The surface to be bound on MprA, a transcriptional repressor from Alcaligenaceae, posed a problem of mixed chemistry. Aromatic and aliphatic side chains lay among charged groups and the exposed backbone of a loop, so a binder had to cover the greasy parts without stranding the polar ones.

The target sequence was: MARPAPENLKELFSYRLNRLAFVSSRIAARVNETQYELGSRDWRIIGLLGAFAPLSLNALAHEANIDKSQASRSVGELIERGYVKRGADESDGRGVRLDLTPQGRALYRKVFPKAVERNDRMLSILTEEERDVLERALDKLTDHTIALLDELKPRTPKEKKSARGR

The starting design, an 86-residue minibinder, was: VSERRAERAERLFGGNRAVARSFLAKIDRLRENLEAAGASESQREFLEFMERAAREAVENGRPGRMTDEDELELLRLMRPFVRALF

Predicted complex (target, then binder):
Amino acid sequence: MARPAPENLKELFSYRLNRLAFVSSRIAARVNETQYELGSRDWRIIGLLGAFAPLSLNALAHEANIDKSQASRSVGELIERGYVKRGADESDGRGVRLDLTPQGRALYRKVFPKAVERNDRMLSILTEEERDVLERALDKLTDHTIALLDELKPRTPKEKKSARGR
Amino acid sequence: VSERRAERAERLFGGNRAVARSFLAKIDRLRENLEAAGASESQREFLEFMERAAREAVENGRPGRMTDEDELELLRLMRPFVRALF
């Protein structure tokens, strides 16, 4: 059975995916900001360090989907608030490694179960079969789209940033 | 565990044992977070596989220093353990 072609912008898969991600992130942001004074970027940084620390700044920026200057500023603010620390790099001499302080880890352990609960609530409308298929599809699409991006060759970040205005 | 991902992990760790050490430094935290998020059997199996591969590579892998590219590749392999969060 042939799938009908999209008839407008809102029918594009990429548009639907971005809308879901946006709405999901707004829910998390409202909870985290009101209860913990954490913006969505701060939570992503604390969450990534909670799961994967120690990390370089470059790896953190890449995984948080923000540029290095944004990551650096957010990390600096979180250091000032006592949640993040810089440490010596013991594995490779690549310079500074980032990790959570004991205070930051305590915050992560308080906030992370709530993120899991929100995730479970969002997925609760799906059957187990639908969840399994979705997870496999997202993995395939992510790998495929990364490969497509690699085919386009790098452009300067200045040109791309200017086009978006952000 | 996908055979393709398993092969990528073995090549990454075996080609640079500093990457294997970096992974092992994270393993307890990864396991804790995965269990808190409700780990699937497939996720547990892959995490256990990666741990075994990394421990072998610490002993038998090529010496080296972890580059930015190595760190990003490691994080790509660890991505299935993160998707439930972000």

All the structures and binding outcomes here came from computation, not measurement.

At the start, the binder's helix 2 ran past target Phe52, the loop after it, and Phe112. Helix 4 lay against target Ala59, His62 and Glu63, and the binder's tail reached Gly47 and Leu48. Each step was made on the best design so far, the current lead, and compared with it.

The first step was Ala36Ile. Bearing this substitution, the binder was predicted to bind the target more strongly. Alanine, on helix 2, had touched only target Phe112, whereas isoleucine reached Pro113 too. The larger, branched side chain probably buried more of this nonpolar patch, and the change was carried forward.

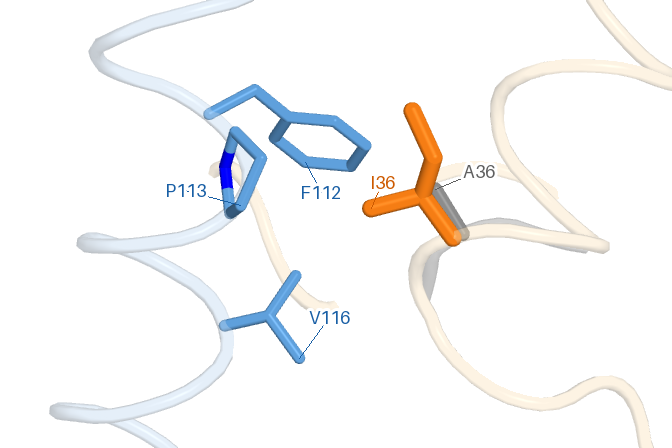
Ala36Ile beside target Phe112, Pro113 and Val116, with the old side chain gray, the new one orange and the target's residues blue. Only one of the repeated predictions is pictured each time, with dashes for its possible hydrogen bonds; only those that persist from model to model count as bonds in the text.

Next came Leu30Tyr, also on helix 2, and its predicted effect on binding was unfavorable. Both side chains rested on target Phe52, but with tyrosine, binder Lys26 lost its hydrogen bond to the backbone of target Pro54, and binder Asp68 its bond to target Asn58. The rigid ring may have been too bulky to fit without disturbing other contacts. Leucine stayed.

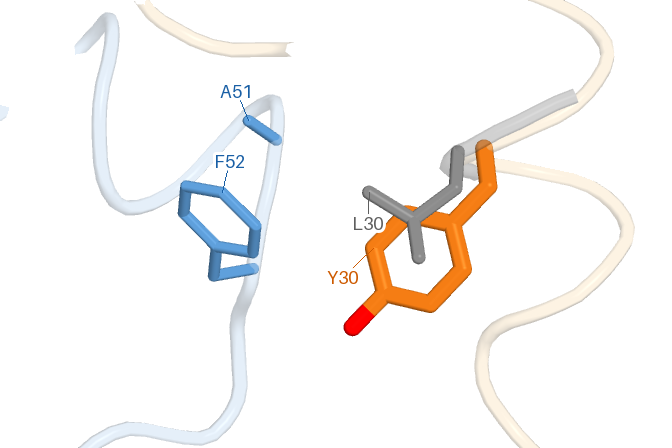
Leu30Tyr, shown with target Ala51 and Phe52.

When Lys26Asp and Arg83Gln were made together, predicted binding went down sharply. Lys26, on helix 2, had lain against target Phe52 and hydrogen-bonded to the backbone of Phe52 and Pro54. Arg83, in the tail, had formed salt bridges with target Glu135 and Asp139. Afterwards the binder could not be placed reliably, so there were no new contacts to read. Aspartate cannot donate hydrogen bonds to backbone carbonyls, and glutamine cannot form a salt bridge, so either loss may have mattered. Both changes were dropped.

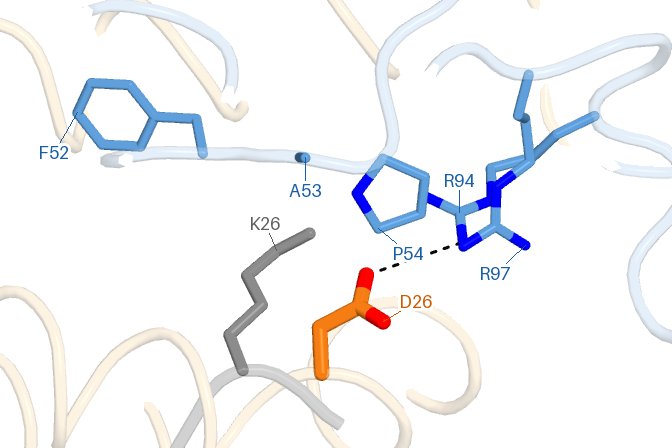
Lys26Asp, with target Phe52, Ala53, Pro54, Arg94 and Arg97.

Against the target, Arg76Phe made for an essentially unchanged binder in the prediction. The arginine, on helix 4, had only grazed target Ile146, and phenylalanine found no lasting partner. A hydrophobic ring apparently offered little without a surface to cover, and the current lead stood.

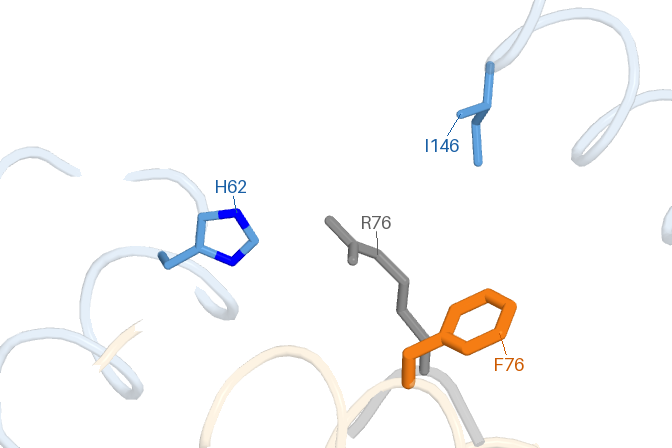
Arg76Phe near target His62 and Ile146.

With Lys26Arg and Leu72Phe, the binder was predicted to hold the target less firmly. Arginine kept the hydrogen bonds to the backbone of target Phe52 and Pro54 but gave up lysine's packing against Phe52. On helix 4, phenylalanine kept leucine's contacts with target Ala59 and His62 and added Asn58. The lost packing was a plausible cost, although the two changes could not be separated. Neither was kept.

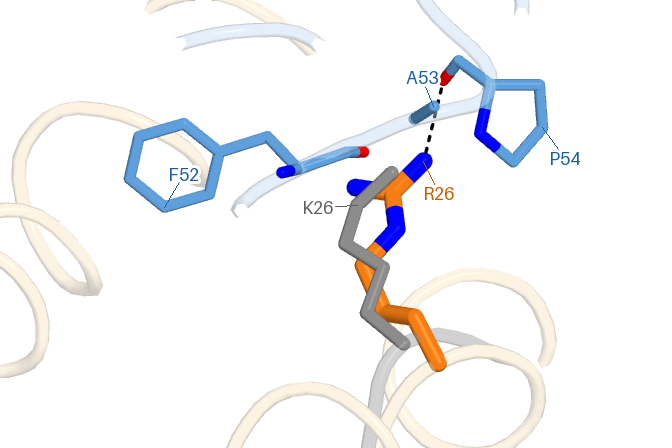
Lys26Arg alongside target Phe52, Ala53 and Pro54.

The following step was Leu30Met, and the binder bearing it was computed to bind with about the same strength. Methionine left target Phe52 and merely brushed Ala51. Contact with Phe52 from this position thus seemed dispensable, and a flexible chain was perhaps easier to accommodate than tyrosine's ring. Leucine again remained.

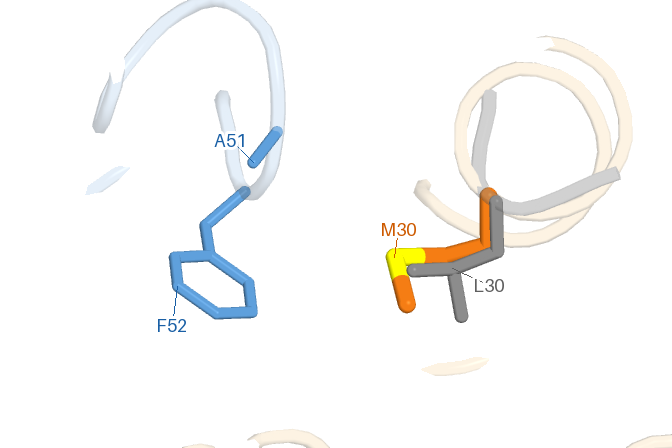
Leu30Met, with target Ala51 and Phe52.

For Arg29Asn with Leu72Tyr, the predicted effect was favorable. Arg29, on helix 2, had made a salt bridge with target Asp99 but also pressed against target Arg105, positive charge beside positive charge. Asparagine gave up that bridge, kept the hydrogen bond to the backbone of target Ala53, and formed one with Arg105. Tyr72 sat on target Ala59 and His62, as leucine had, while binder Ala25 and Asp68 gained packing against target Pro54 and Asn58, respectively. Relief of repulsion was an attractive explanation, though this step did not isolate it. Both changes entered the current lead.

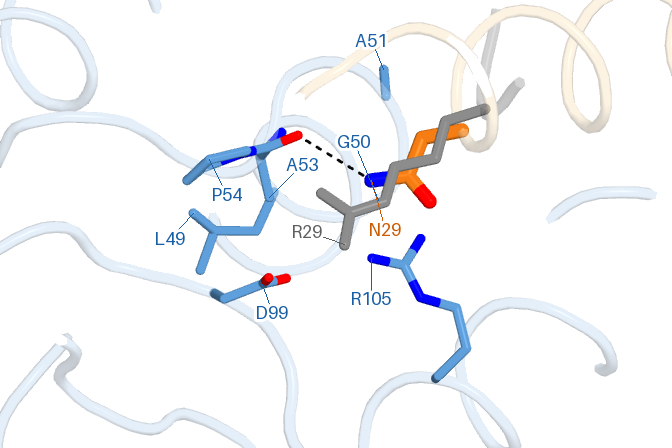
Arg29Asn among target Ala51, Ala53, Pro54, Asp99 and Arg105.

Once Leu30Val and Asn33Ser were made on helix 2, predicted binding went up. Leu30 had by then been only skimming target Ala51; Val30 packed against Phe52 and made a main-chain hydrogen bond with the backbone of Ala51. Ser33 retained asparagine's contact with Ala51 and hydrogen bond to target Tyr108, but no longer touched Phe112. Binder Ala37 and Val82 now met that ring, and binder Phe86 reached target Phe52. Together, the smaller side chains may have let the binder settle closer, and both were carried forward.

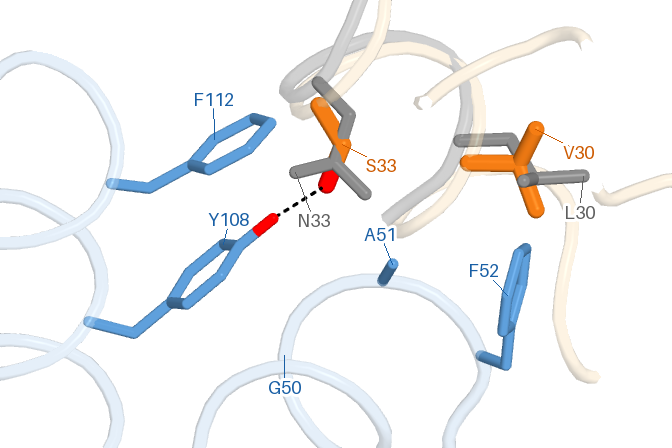
Asn33Ser and Leu30Val, with target Gly50, Ala51, Phe52, Tyr108 and Phe112.

Ala25Tyr with Lys26Met made for a worse predicted binder. Tyr25 lay on target Pro54, just as alanine had. Met26 preserved the packing on target Phe52, but with no amine it lost the hydrogen bonds to the target's backbone. Binder Ala37 and Val82 also came away from target Phe112. The missing bonds were a likely cause, though the bulk of tyrosine could have contributed. The pair was discarded.

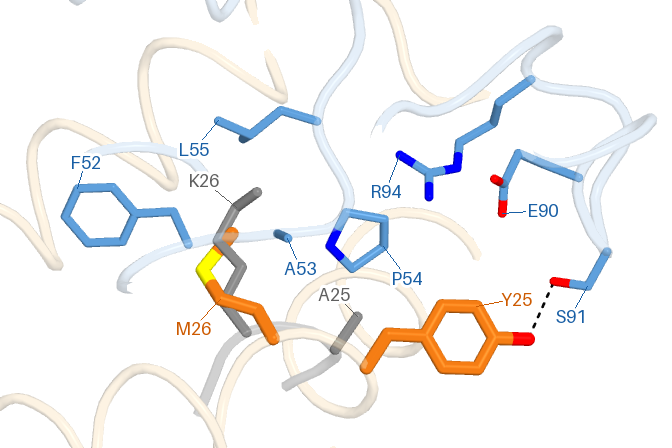
Lys26Met and Ala25Tyr near target Phe52, Ala53, Pro54 and Leu55.

With Arg5Ser and Met66Tyr, the modelled binder held the target about as firmly as before. Position 5, on helix 1, made no sustained contact either way. Loop residue 66 went from brushing target Asp92 and Arg97 to packing against Arg94, with a hydrogen bond involving backbone, while binder Glu71 lost its salt bridge to target Arg97. Gain and loss may have cancelled, and the current lead was retained.

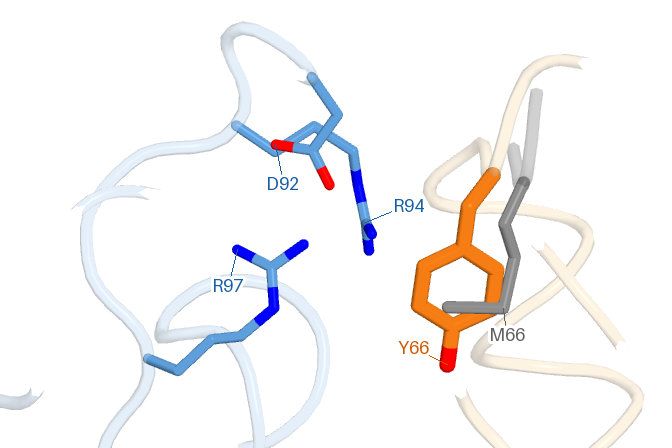
Met66Tyr, with target Asp92, Arg94 and Arg97.

Bearing Arg5Glu and Arg65Lys, the binder was expected to bind with much the same strength. Position 5 stayed clear of the target despite its reversed charge, and in the loop, lysine grazed target Asp92 as arginine had. Both positions seemed peripheral, and neither change was adopted.

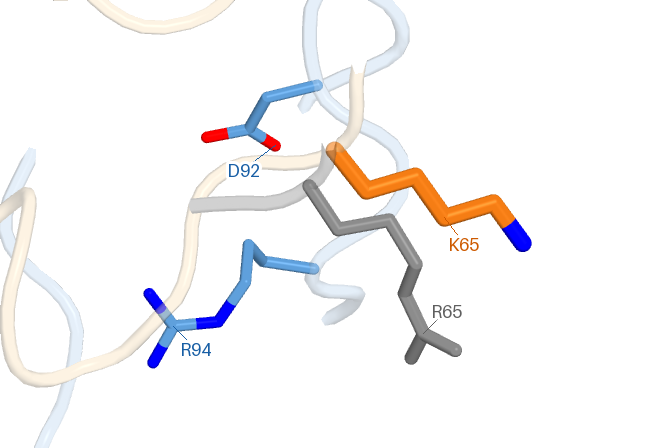
Arg65Lys near target Asp92 and Arg94.

For Ala37Ser, on helix 2, the computed effect was roughly neutral. Alanine had packed against target Phe112, whereas serine only lightly touched Phe112 and Val116. The hydroxyl found no hydrogen-bond partner on the target, but the small side chain was apparently tolerated. Alanine was retained.

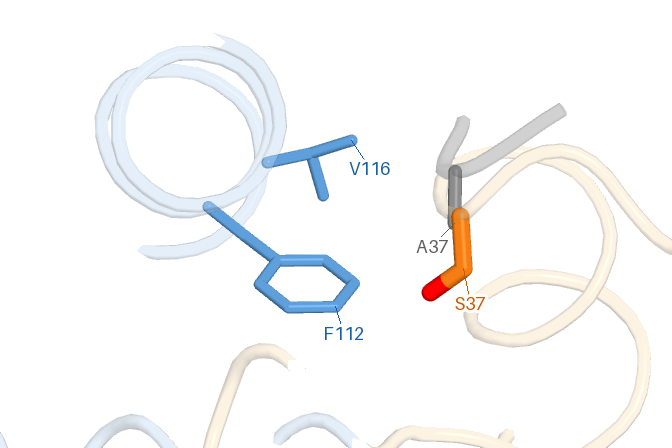
Ala37Ser beside target Phe112 and Val116.

When Arg21Leu and Arg76Gln were made, predicted binding more or less stayed put. Arg21, on helix 2, had just reached target Ser91, and leucine had no persistent contact. Arg76, which in this lead rested on target Ile146, gave way to a glutamine that skimmed Glu63. These looked like expendable contacts at the rim, and the current lead did not change.

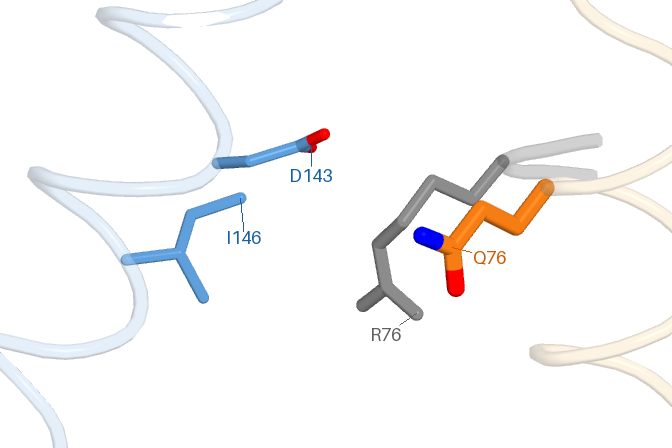
Arg76Gln, with target Asp143 and Ile146.

Against the target, Met78Arg made for a poorer binder, as modelled. The arginine, on helix 4, still packed against target Phe52 and added a salt bridge with Glu63. However, binder Arg79 switched from Glu63 to target Asp143, binder Arg83 lost target Asp139, and binder Phe86 left Phe52. The new bridge seemed to take a neighbor's partner while bringing charge into a nonpolar cluster. Methionine stayed.

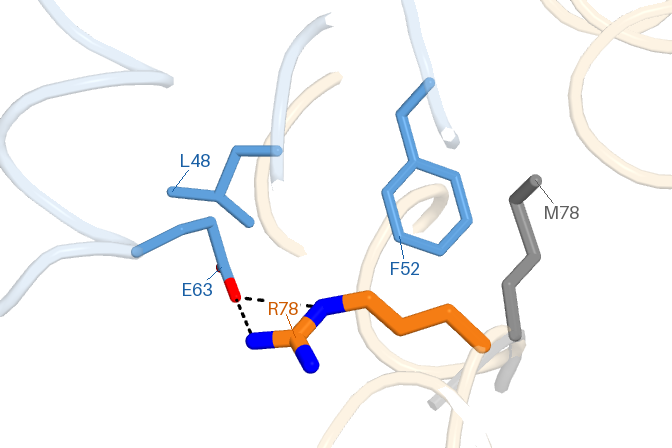
Met78Arg among target Leu48, Phe52 and Glu63.

With Arg65Asp and Met66Trp, the predicted hold on the target was about as firm. Aspartate lost arginine's faint contact with target Asp92, while tryptophan lay against target Arg94 and Arg97, where methionine had made only glancing contact with Asp92 and Arg97. Extra aromatic contact from this loop again came with no evident gain, and neither change was kept.

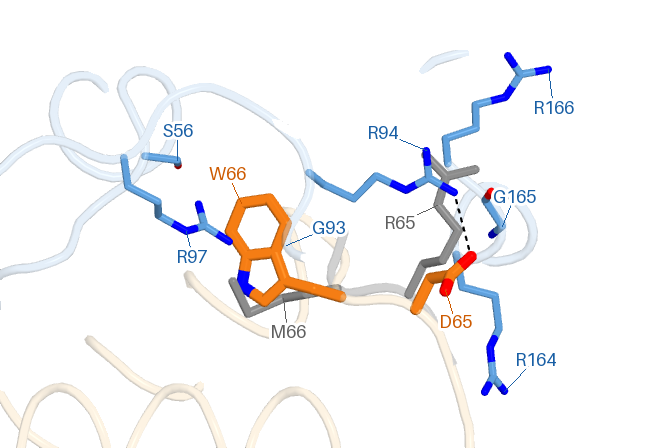
Met66Trp and Arg65Asp, with target Ser56, Gly93, Arg94 and Arg97.

Bearing Ile36Leu and Tyr72Leu, the binder was predicted to bind about as strongly. Leu36 covered target Phe112 and Pro113, like isoleucine, and added Arg109. Leu72 kept the contacts with target Ala59 and His62. Binder Asp68 lost target Asn58, while binder Arg5 gained a salt bridge with target Asp139. Unless opposing effects cancelled, tyrosine was not essential, which pointed tentatively to Asn29 as the source of their earlier joint gain. The current lead stood.

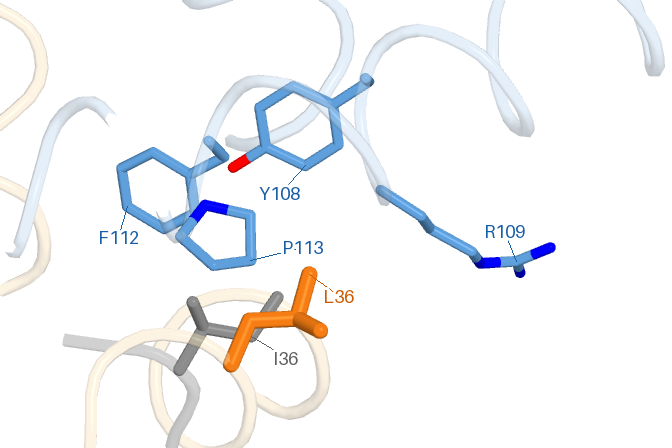
Ile36Leu, with target Tyr108, Arg109, Phe112 and Pro113.

The best design overall therefore carried Arg29Asn, Leu30Val, Asn33Ser, Ala36Ile and Leu72Tyr. Its modelled interface was confident, and its predicted binding was far better than that of the start.

Its sequence was: VSERRAERAERLFGGNRAVARSFLAKIDNVRESLEIAGASESQREFLEFMERAAREAVENGRPGRMTDEDEYELLRLMRPFVRALF

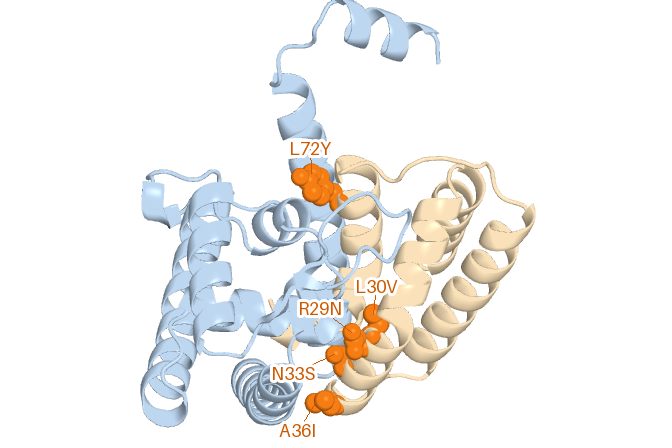
The whole final complex, with the target pale blue, the binder pale orange and the side chains that differ from the start as orange spheres.

What the predictions favored was close nonpolar cover of target Phe52 and Phe112, bordered by well-matched polar groups. On binder helix 2, that meant isoleucine or leucine at 36 over target Phe112 and Pro113, compact valine and serine together at 30 and 33, and neutral asparagine at 29 facing target Arg105. Lysine at 26 both packed on target Phe52 and bonded to the target's backbone; every replacement fared worse, though each came with a second change.

On helix 4 and the tail, the favored design had tyrosine at 72, where leucine also seemed to serve, and surrounded target Phe52 with Leu75, Met78, Val82 and Phe86. Binder Glu32, Glu71, Arg79 and Arg83 paired with target Arg109, Arg97, Glu63 and Asp139, respectively, although none was tested alone. Changes at binder positions 5, 21, 65, 66 and 76 made little difference. The predictions argued against a bulky ring at 30, a positive charge at 78, and giving up Lys26 and Arg83 together.